# Fitting a minibinder to an Rpn family protein

The surface we are covering is a largely hydrophobic stretch of β-sheet, with an exposed strand along one edge and a helix along another. It belongs to an Rpn family recombination-promoting nuclease/putative transposase from Brachyspira catarrhinii, and our sequence may be just one domain of that protein.

Here is the target: MLNPFNMSEKAGNKESIVDLKAVTEDGIIVIIEIQTYSTKNFFERTLYYWSKNYSNVLKKGEEYPELKPVISINLIDDILFDKTDNRMHTCYLLKEKNSNKILTDHIQMHYVEIPKFDENADIKKELKNWILFLKSNKEEDMS

And here is the 65-residue starting binder: MTIELAVIGIAFFLGQFDNVKKLKVTFTFGPDVSEEDKEEVRKNAEELKKRMKEEFGITITVVFK

Folding the sequences together gives this model.
């Protein structure tokens, strides 16, 4: 199956064919990024994209109480972290260095390393089935 | 973005938040995207709406820019 949302991600290209953003009824912004492989400065790039979206939350004349959380979901078809860490889904928060107190819930950076998928993962069955379907299509394309 | 990747991304978000019932999903096309590619995105967006409602109970409103 060809990816109709296919991004022009050849060397150095930072823009996708289509950007996907979702907003909840409460105004929480969800940005979804898809990458076929990791690149140098990948984490800085995801943080940069997050910061652009957060800075754009306020319209002209709005004040800081109108800020809404921005949640970044990064789906990657590659290994980003140490491969001894088996977790497919990791979440990075802004925490006080020593106490684990979260400073604000306005930033959450989620990384989903698709190659680490395990059928025994503790995730919803429907989501598990979609990941299995995605991976079966990729295996077909590679054979 | 295939429909699979859109579903997966949204579903991971839903797993982190209780009681989300509705989402407004905006597809923003990059420069130089062909009309053929845009139409394929629109078709996938309609399937996304259907599958998210059926499988996750979430009502999706789609916007294209």
């Amino acid at each position: 199956m060809l990816n109709p949302f296919n991004m022009s991600e050849k060397a150095g290209n930072k823009e996708s064919i289509v950007d996907l953003k979702a907003v909840t009824e409460d105004g929480i912004i969800v940005i979804i990024e898809i990458q076929t492989y990791s690149t140098k400065n990948f984490f800085e790039r995801t943080l940069y994209y997050w910061s652009k979206n957060y800075s754009n939350v306020l319209k002209k004349g709005e004040e800081y109480p109108e800020l809404k959380p921005v949640i970044s979901i990064n789906l990657i078809d590659d290994i980003l972290f140490d491969k001894t860490d088996n977790r497919m889904h990791t979440c990075y928060l802004l925490k006080e260095k020593n106490s684990n107190k979260i400073l604000t819930d306005h930033i959450q950076m989620h990384y989903v390393e698709i190659p680490k998928f395990d059928e025994n993962a503790d995730i919803k069955k429907e989501l598990k089935n979609w990941i299995l379907f995605l991976k079966s299509n990729k295996e077909e394309d590679m054979s | 973005m295939t429909i699979e990747l859109a579903v997966i991304g949204i579903a991971f978000f839903l797993g982190q938040f209780d009681n989300v019932k509705k989402l407004k999903v905006t597809f923003t096309f990059g420069p130089d995207v062909s009309e053929e590619d845009k139409e394929e995105v629109r078709k996938n967006a309609e399937e996304l709406k259907k599958r998210m409602k059926e499988e996750f109970g979430i009502t999706i409103t789609v916007v294209f820019k």

The binder lays its first helix across the sheet, beside the target's Leu127, Trp130 and Leu134. Its first strand pairs with the target's edge strand, from Asp19 to Val23, and its second helix reaches Trp130.

Nothing here is measured: every structure and every effect on binding is a computational prediction. Each candidate puts replacements into the template, meaning the best binder so far, and is compared with it.

## M1N/E4K/V25L

Binding to the target under M1N/E4K/V25L is predicted to be greatly impaired. The binder's Met1 lies against the target's Phe5, Leu20 and Ile34, and the polar asparagine leaves them for Leu134. Lysine at position 4 stays beside the target's Trp130 but lacks glutamate's hydrogen bond to Asn137. These losses may outweigh the binder's new contact between Leu25 and the target's Ala22.

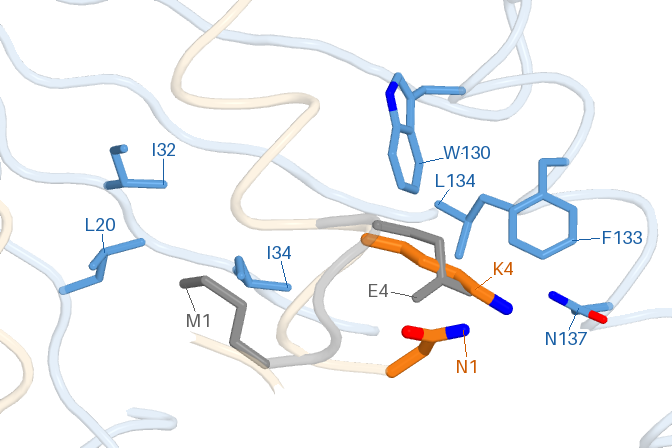
E4K and M1N near the target's Leu20, Ile34, Trp130 and Asn137, with old side chains gray, new ones orange and target residues blue. Dashes in these pictures mark polar contacts in a single prediction; only those that persist from model to model count as bonds in the text.

## E4V/F56Y

My guess, from the prediction, is that E4V/F56Y weakens binding severely. The binder's Glu4 runs along the target's Trp130, Phe133 and Leu134, whereas the short, branched valine meets Phe5 in a repositioned complex. Tyrosine at position 56 only grazes the target's Trp130 and loses Lys124 and Glu126. Both replacements give up contact with the same target helix, so either could be responsible.

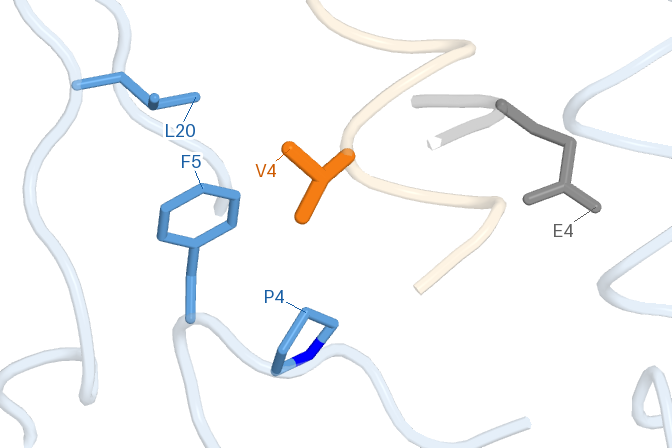
E4V near the target's Pro4, Phe5 and Leu20, with the old binder laid onto the new pose.

## K22T/F27Y/E55K

Per the model, K22T/F27Y/E55K probably impairs recognition of the target substantially. The binder's Thr22 hydrogen-bonds to the target's Glu25, and Tyr27 keeps phenylalanine's contacts with Val18 and Leu20. Lysine at position 55, however, loses the hydrogen bond to the target's Trp130 and the contact with Glu126. Glutamate can accept a hydrogen bond from an indole and lysine cannot, which may explain part of the loss.

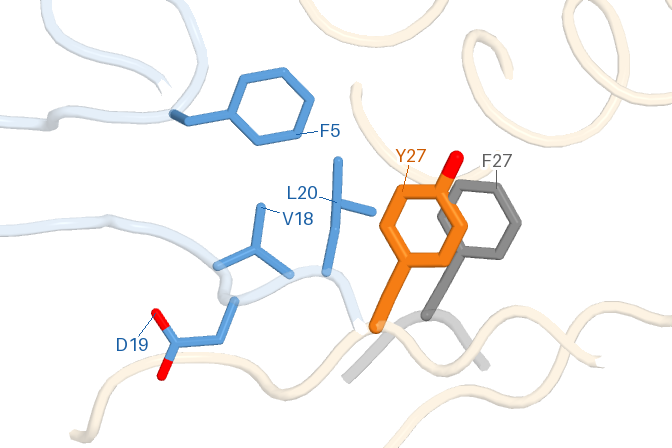
F27Y beside the target's Phe5, Val18, Asp19 and Leu20.

## F17Y/N44V

Binding under F17Y/N44V is predicted to be roughly preserved. The binder's ring at position 17 still rests on the target's Ile28 and Ile71, and its new hydroxyl bonds to Gln108. Position 44 goes from marginal contact to nothing persistent. An extra hydrogen bond need not pay, perhaps because it only replaces one to water. The template stays.

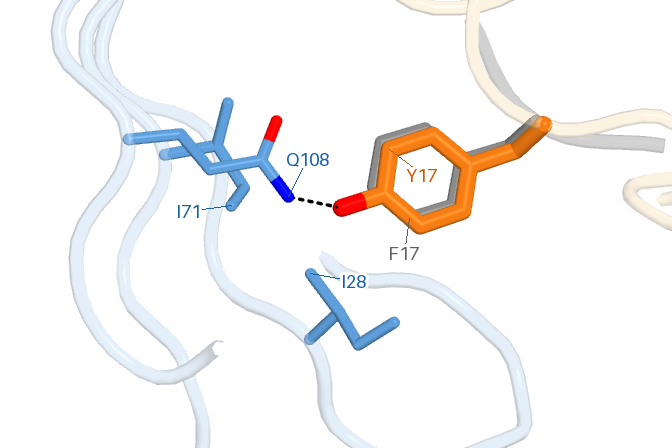
F17Y with the target's Ile28, Ile71 and Gln108.

## L5N/F13M/G30L

I expect L5N/F13M/G30L to weaken binding. Asparagine at binder position 5 keeps the target's Ile34 but loses Leu134. The binder's Phe13 spans the target's Thr24, Val30, Ile71 and Ile73, while methionine retains only Val30, suggesting that this patch suits a broad ring. Leucine at position 30 adds contact with the target's Ser16 and Ile17, apparently too little to compensate.

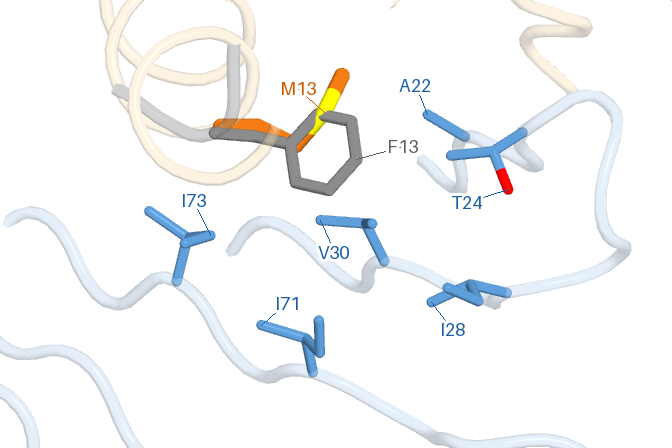
F13M among the target's Thr24, Val30, Ile71 and Ile73.

## L5D/K24P/V25M

In the model, L5D/K24P/V25M probably does serious harm to recognition. Aspartate at binder position 5 gives up the target's Ile34 and Leu134 and sits near Asp77, where the negative charges should repel. The binder's Pro24 keeps a backbone bond to the target's Val23, though proline suits strands poorly, and Met25 adds Ala22. The binder also moves, pulling Glu4 off the target's Trp130.

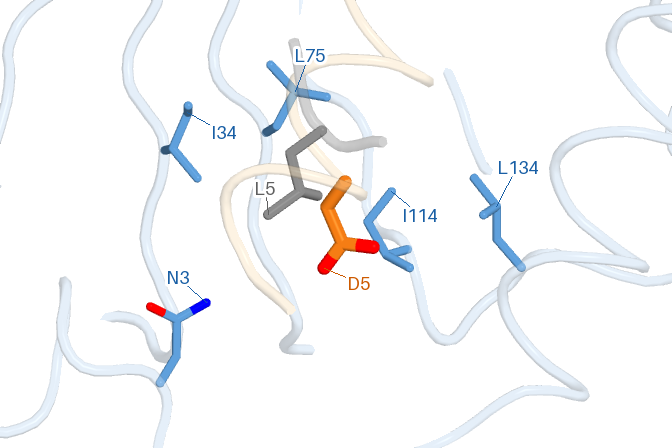
L5D near the target's Ile34, Leu75 and Leu134.

## T28Q/V41Q/R51L

Binding under T28Q/V41Q/R51L is computed to be impaired. The binder settles differently, and its backbone bonds from positions 28 and 30 to the target's Asp19 and Ile17 disappear. Threonine favors strands more than glutamine does, which might contribute. Position 41 also loses its hydrophobic contact with the target's Phe5, while leucine at 51 still reaches Trp130.

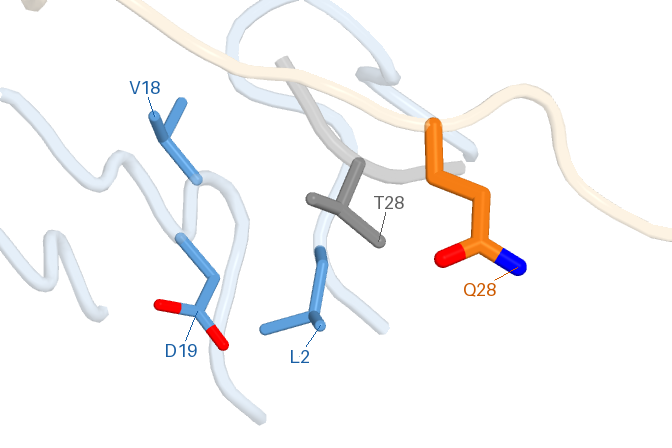
T28Q near the target's Leu2, Val18 and Asp19.

## L5R/G9A

My guess, going by the model, is that L5R/G9A strengthens binding. Arginine at binder position 5 keeps leucine's contacts with the target's Ile34 and Leu134, adds Leu75, and forms salt bridges with Glu15 and Asp77. Its long stem and charged tip seem to suit a greasy site with an acidic rim. Alanine at position 9, like glycine, only brushes the sheet, but it may steady the helix, so the credit could be shared. This candidate becomes the template.

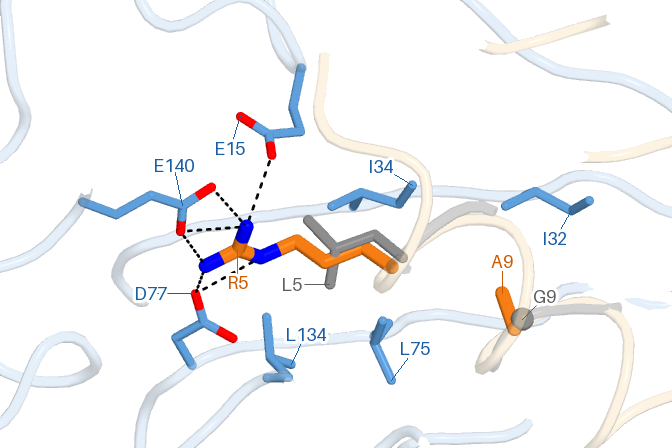
L5R and G9A with the target's Glu15, Ile34, Leu75, Asp77 and Leu134.

## I8V/L23F/E55P

Per the model, I8V/L23F/E55P probably impairs recognition sharply, relative to the new template. The binder's Ile8 sits among the target's Leu75, Leu127, Trp130, Ile131 and Leu134, and the smaller valine no longer reaches Leu127 or Ile131. Phenylalanine at position 23 loses the target's Ala22. Proline at 55 has no lasting target contact and may distort its helix. Any of these could cost binding.

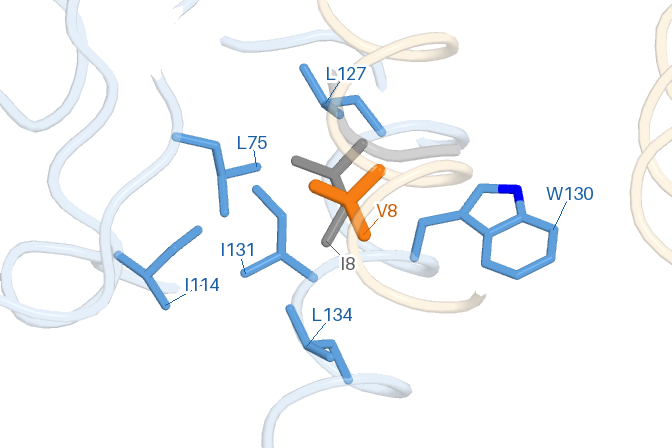
I8V among the target's Leu75, Leu127, Trp130, Ile131 and Leu134.

## A6L/K21M/R51A

Binding under A6L/K21M/R51A is predicted to be impaired. Leucine at binder position 6 makes fuller contact with the target's Leu20 and Ile34 than alanine does. Position 21 stays clear of the target, and position 51 still touches its Trp130. The contacts don't explain this result.

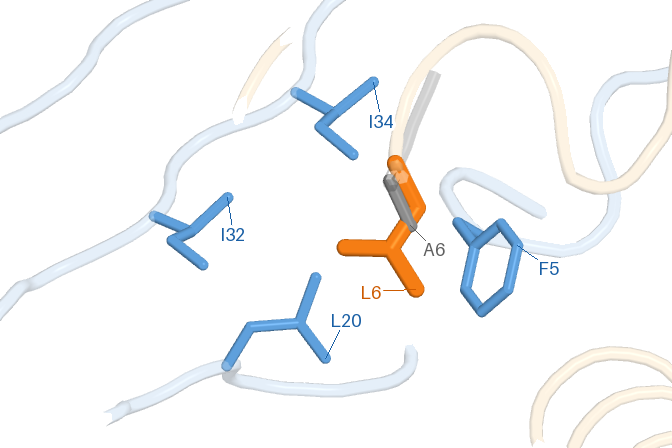
A6L beside the target's Phe5, Leu20, Ile32 and Ile34.

## M1G/F29P

I expect M1G/F29P to weaken binding. In this template, the binder's Met1 lies against the target's Lys14, Glu15, Val18 and Leu20, and glycine has no side chain to take its place. Proline at position 29 largely loses phenylalanine's contact with the target's Val18. Together they uncover part of the edge strand, a plausible cost.

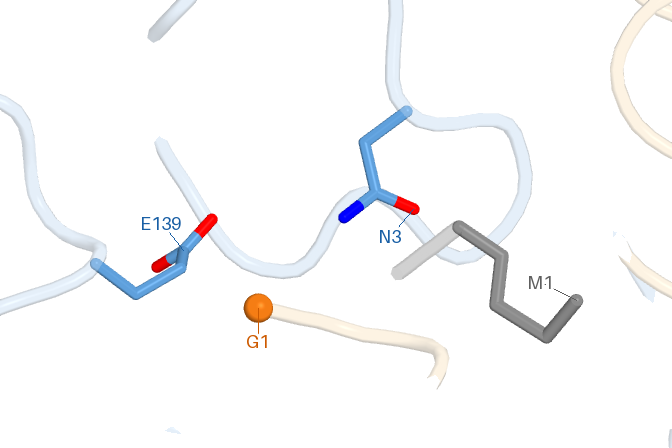
M1G near the target's Asn3 and Glu139, with the old binder laid onto the new pose.

## R5P/A9L

The model suggests that R5P/A9L severely impairs recognition. Proline at binder position 5 removes the salt bridges and is awkward in a helix. The binder rearranges, so that Pro5 takes over from Glu4 against the target's Trp130, Phe133 and Leu134, while Leu9 meets Leu75, Leu127 and Ile131. These new hydrophobic contacts apparently cannot make up for the original fit.

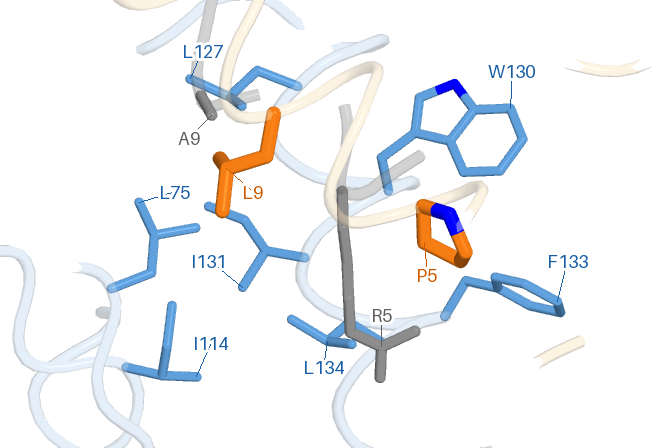
R5P and A9L near the target's Leu75, Leu127, Trp130 and Leu134, with the old binder laid onto the new pose.

## F12L/R51L

Binding under F12L/R51L is computed to be greatly impaired. The binder's Phe12 fills a pocket lined by the target's Met88, His89, Val112, Leu127 and Ile131. Leucine loses Met88 and Ile131, probably leaving it underfilled. Position 51 still touches the target's Trp130, but the binder's nearby Glu55 lets go of that ring, so both replacements may matter.

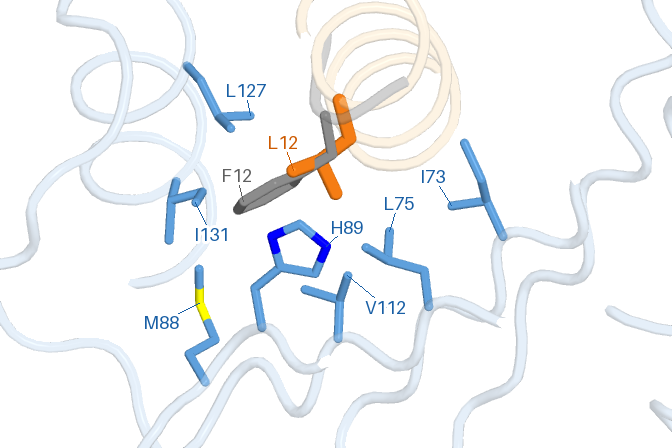
F12L among the target's Met88, His89, Val112, Leu127 and Ile131.

## K22E/E55A

My guess from the modelling is that K22E/E55A weakens binding. The binder's Lys22 lies against the target's Glu25, and the replacement puts acid beside acid. Alanine at position 55 cannot hydrogen-bond to the target's Trp130 and scarcely reaches it or Glu126. Repulsion and the missing bond are both reasonable explanations.

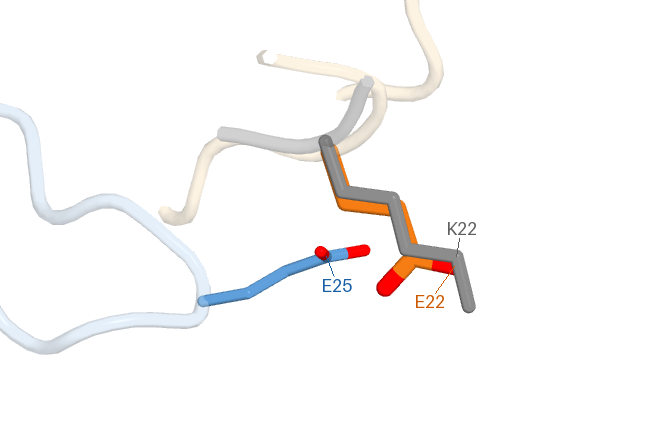
K22E beside the target's Glu25.

## I10M/L23Y

Per the model, I10M/L23Y probably impairs recognition by a wide margin. Methionine at binder position 10 has only slight contact with the target's Ile32, where isoleucine sits firmly. Tyrosine at 23 keeps the target's Thr24 but loses Ala22, and the binder's Phe13 loses Thr24. The larger ring may be disturbing its neighbors.

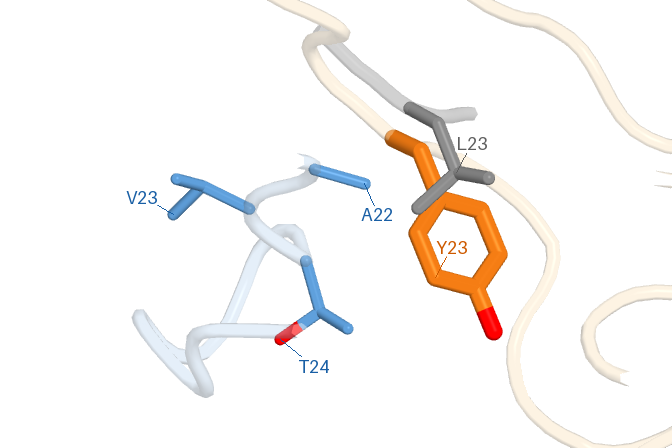
L23Y beside the target's Ala22, Val23 and Thr24.

## Q16D/G30K/D37Q

Binding under Q16D/G30K/D37Q is predicted to be improved. Lysine at binder position 30 keeps the backbone bond to the target's Ile17 and adds contact with that residue, as does the binder's Val41. Yet Asp16 mostly withdraws from the target's His89 and His110, and Gln37 keeps Ile17 but forfeits a salt bridge to Lys14.

Better coverage of the target's Ile17 may help. But leucine at position 30 also touches it, in a candidate predicted to bind less well, so I can't credit one replacement. All three enter the template.

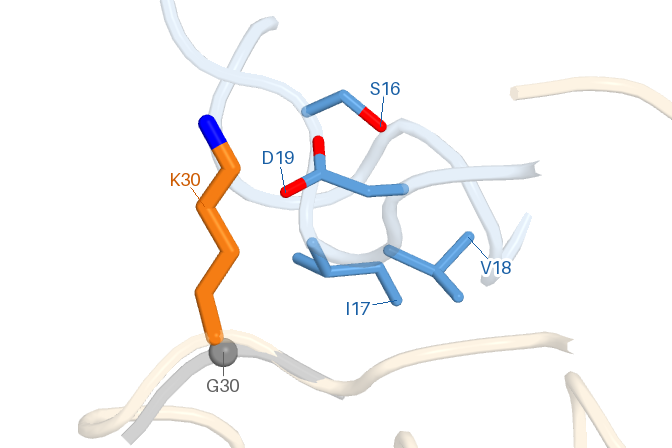
G30K beside the target's Ser16, Ile17, Val18 and Asp19.

## E4D/K22Y/L23F

I expect E4D/K22Y/L23F to weaken binding considerably. The shorter aspartate at binder position 4 keeps the target's Trp130 and Phe133 but misses Leu134. Tyrosine at 22 trades lysine's salt bridge with the target's Glu25 for a hydrogen bond involving the backbone. Phenylalanine at 23 keeps both Ala22 and Thr24 of the target this time, so lost contact cannot be a general explanation for rings there.

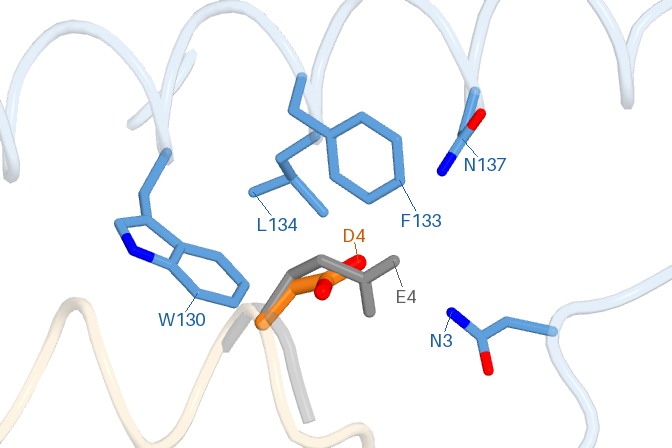
E4D near the target's Trp130, Phe133, Leu134 and Asn137.

## The design with L5R/G9A/Q16D/G30K/D37Q

The best design overall carries L5R/G9A and Q16D/G30K/D37Q. It is predicted to bind better than the starting binder, and its interface is modelled with confidence.

Its sequence is: MTIERAVIAIAFFLGDFDNVKKLKVTFTFKPDVSEEQKEEVRKNAEELKKRMKEEFGITITVVFK

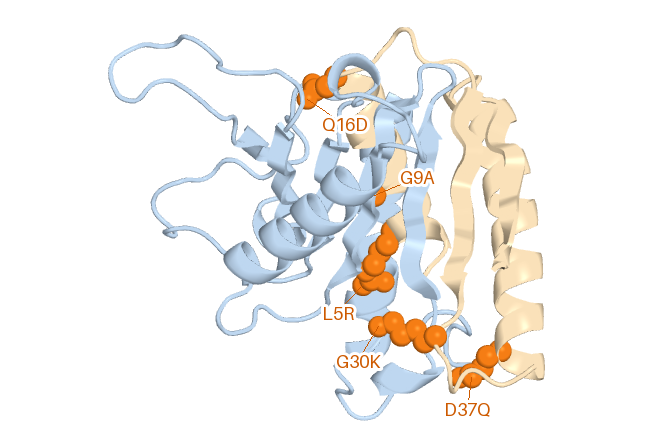
The whole final complex, with the target pale blue, the binder pale orange and side chains that differ from the start as orange spheres.

So what does this target want? Since replacements always come in groups, the advice for any single position is an inference.

On the binder's first helix, the predictions favor substantial hydrophobic side chains: Ile8 between the target's Leu75 and its helix, Phe12 reaching Met88 and Ile131, and Phe13 over Val30, Ile71 and Ile73. They favor arginine at position 5, lying along the target's Ile34 and Leu134 with its charge by Asp77, together with a small alanine at 9.

Around the target's Trp130, they favor keeping the binder's Glu4, Arg51, Glu55 and Phe56. Along the edge strand, they favor unbroken backbone pairing from binder positions 24, 26, 28 and 30, with Lys22 facing the target's Glu25, Leu23 beside Ala22, and cover for Ile17.

The predictions disfavor candidates that shrink the central hydrophobic residues, put acids beside the target's Asp77 or Glu25, place a ring at binder position 23, or introduce proline into the binder's helices or pairing strand.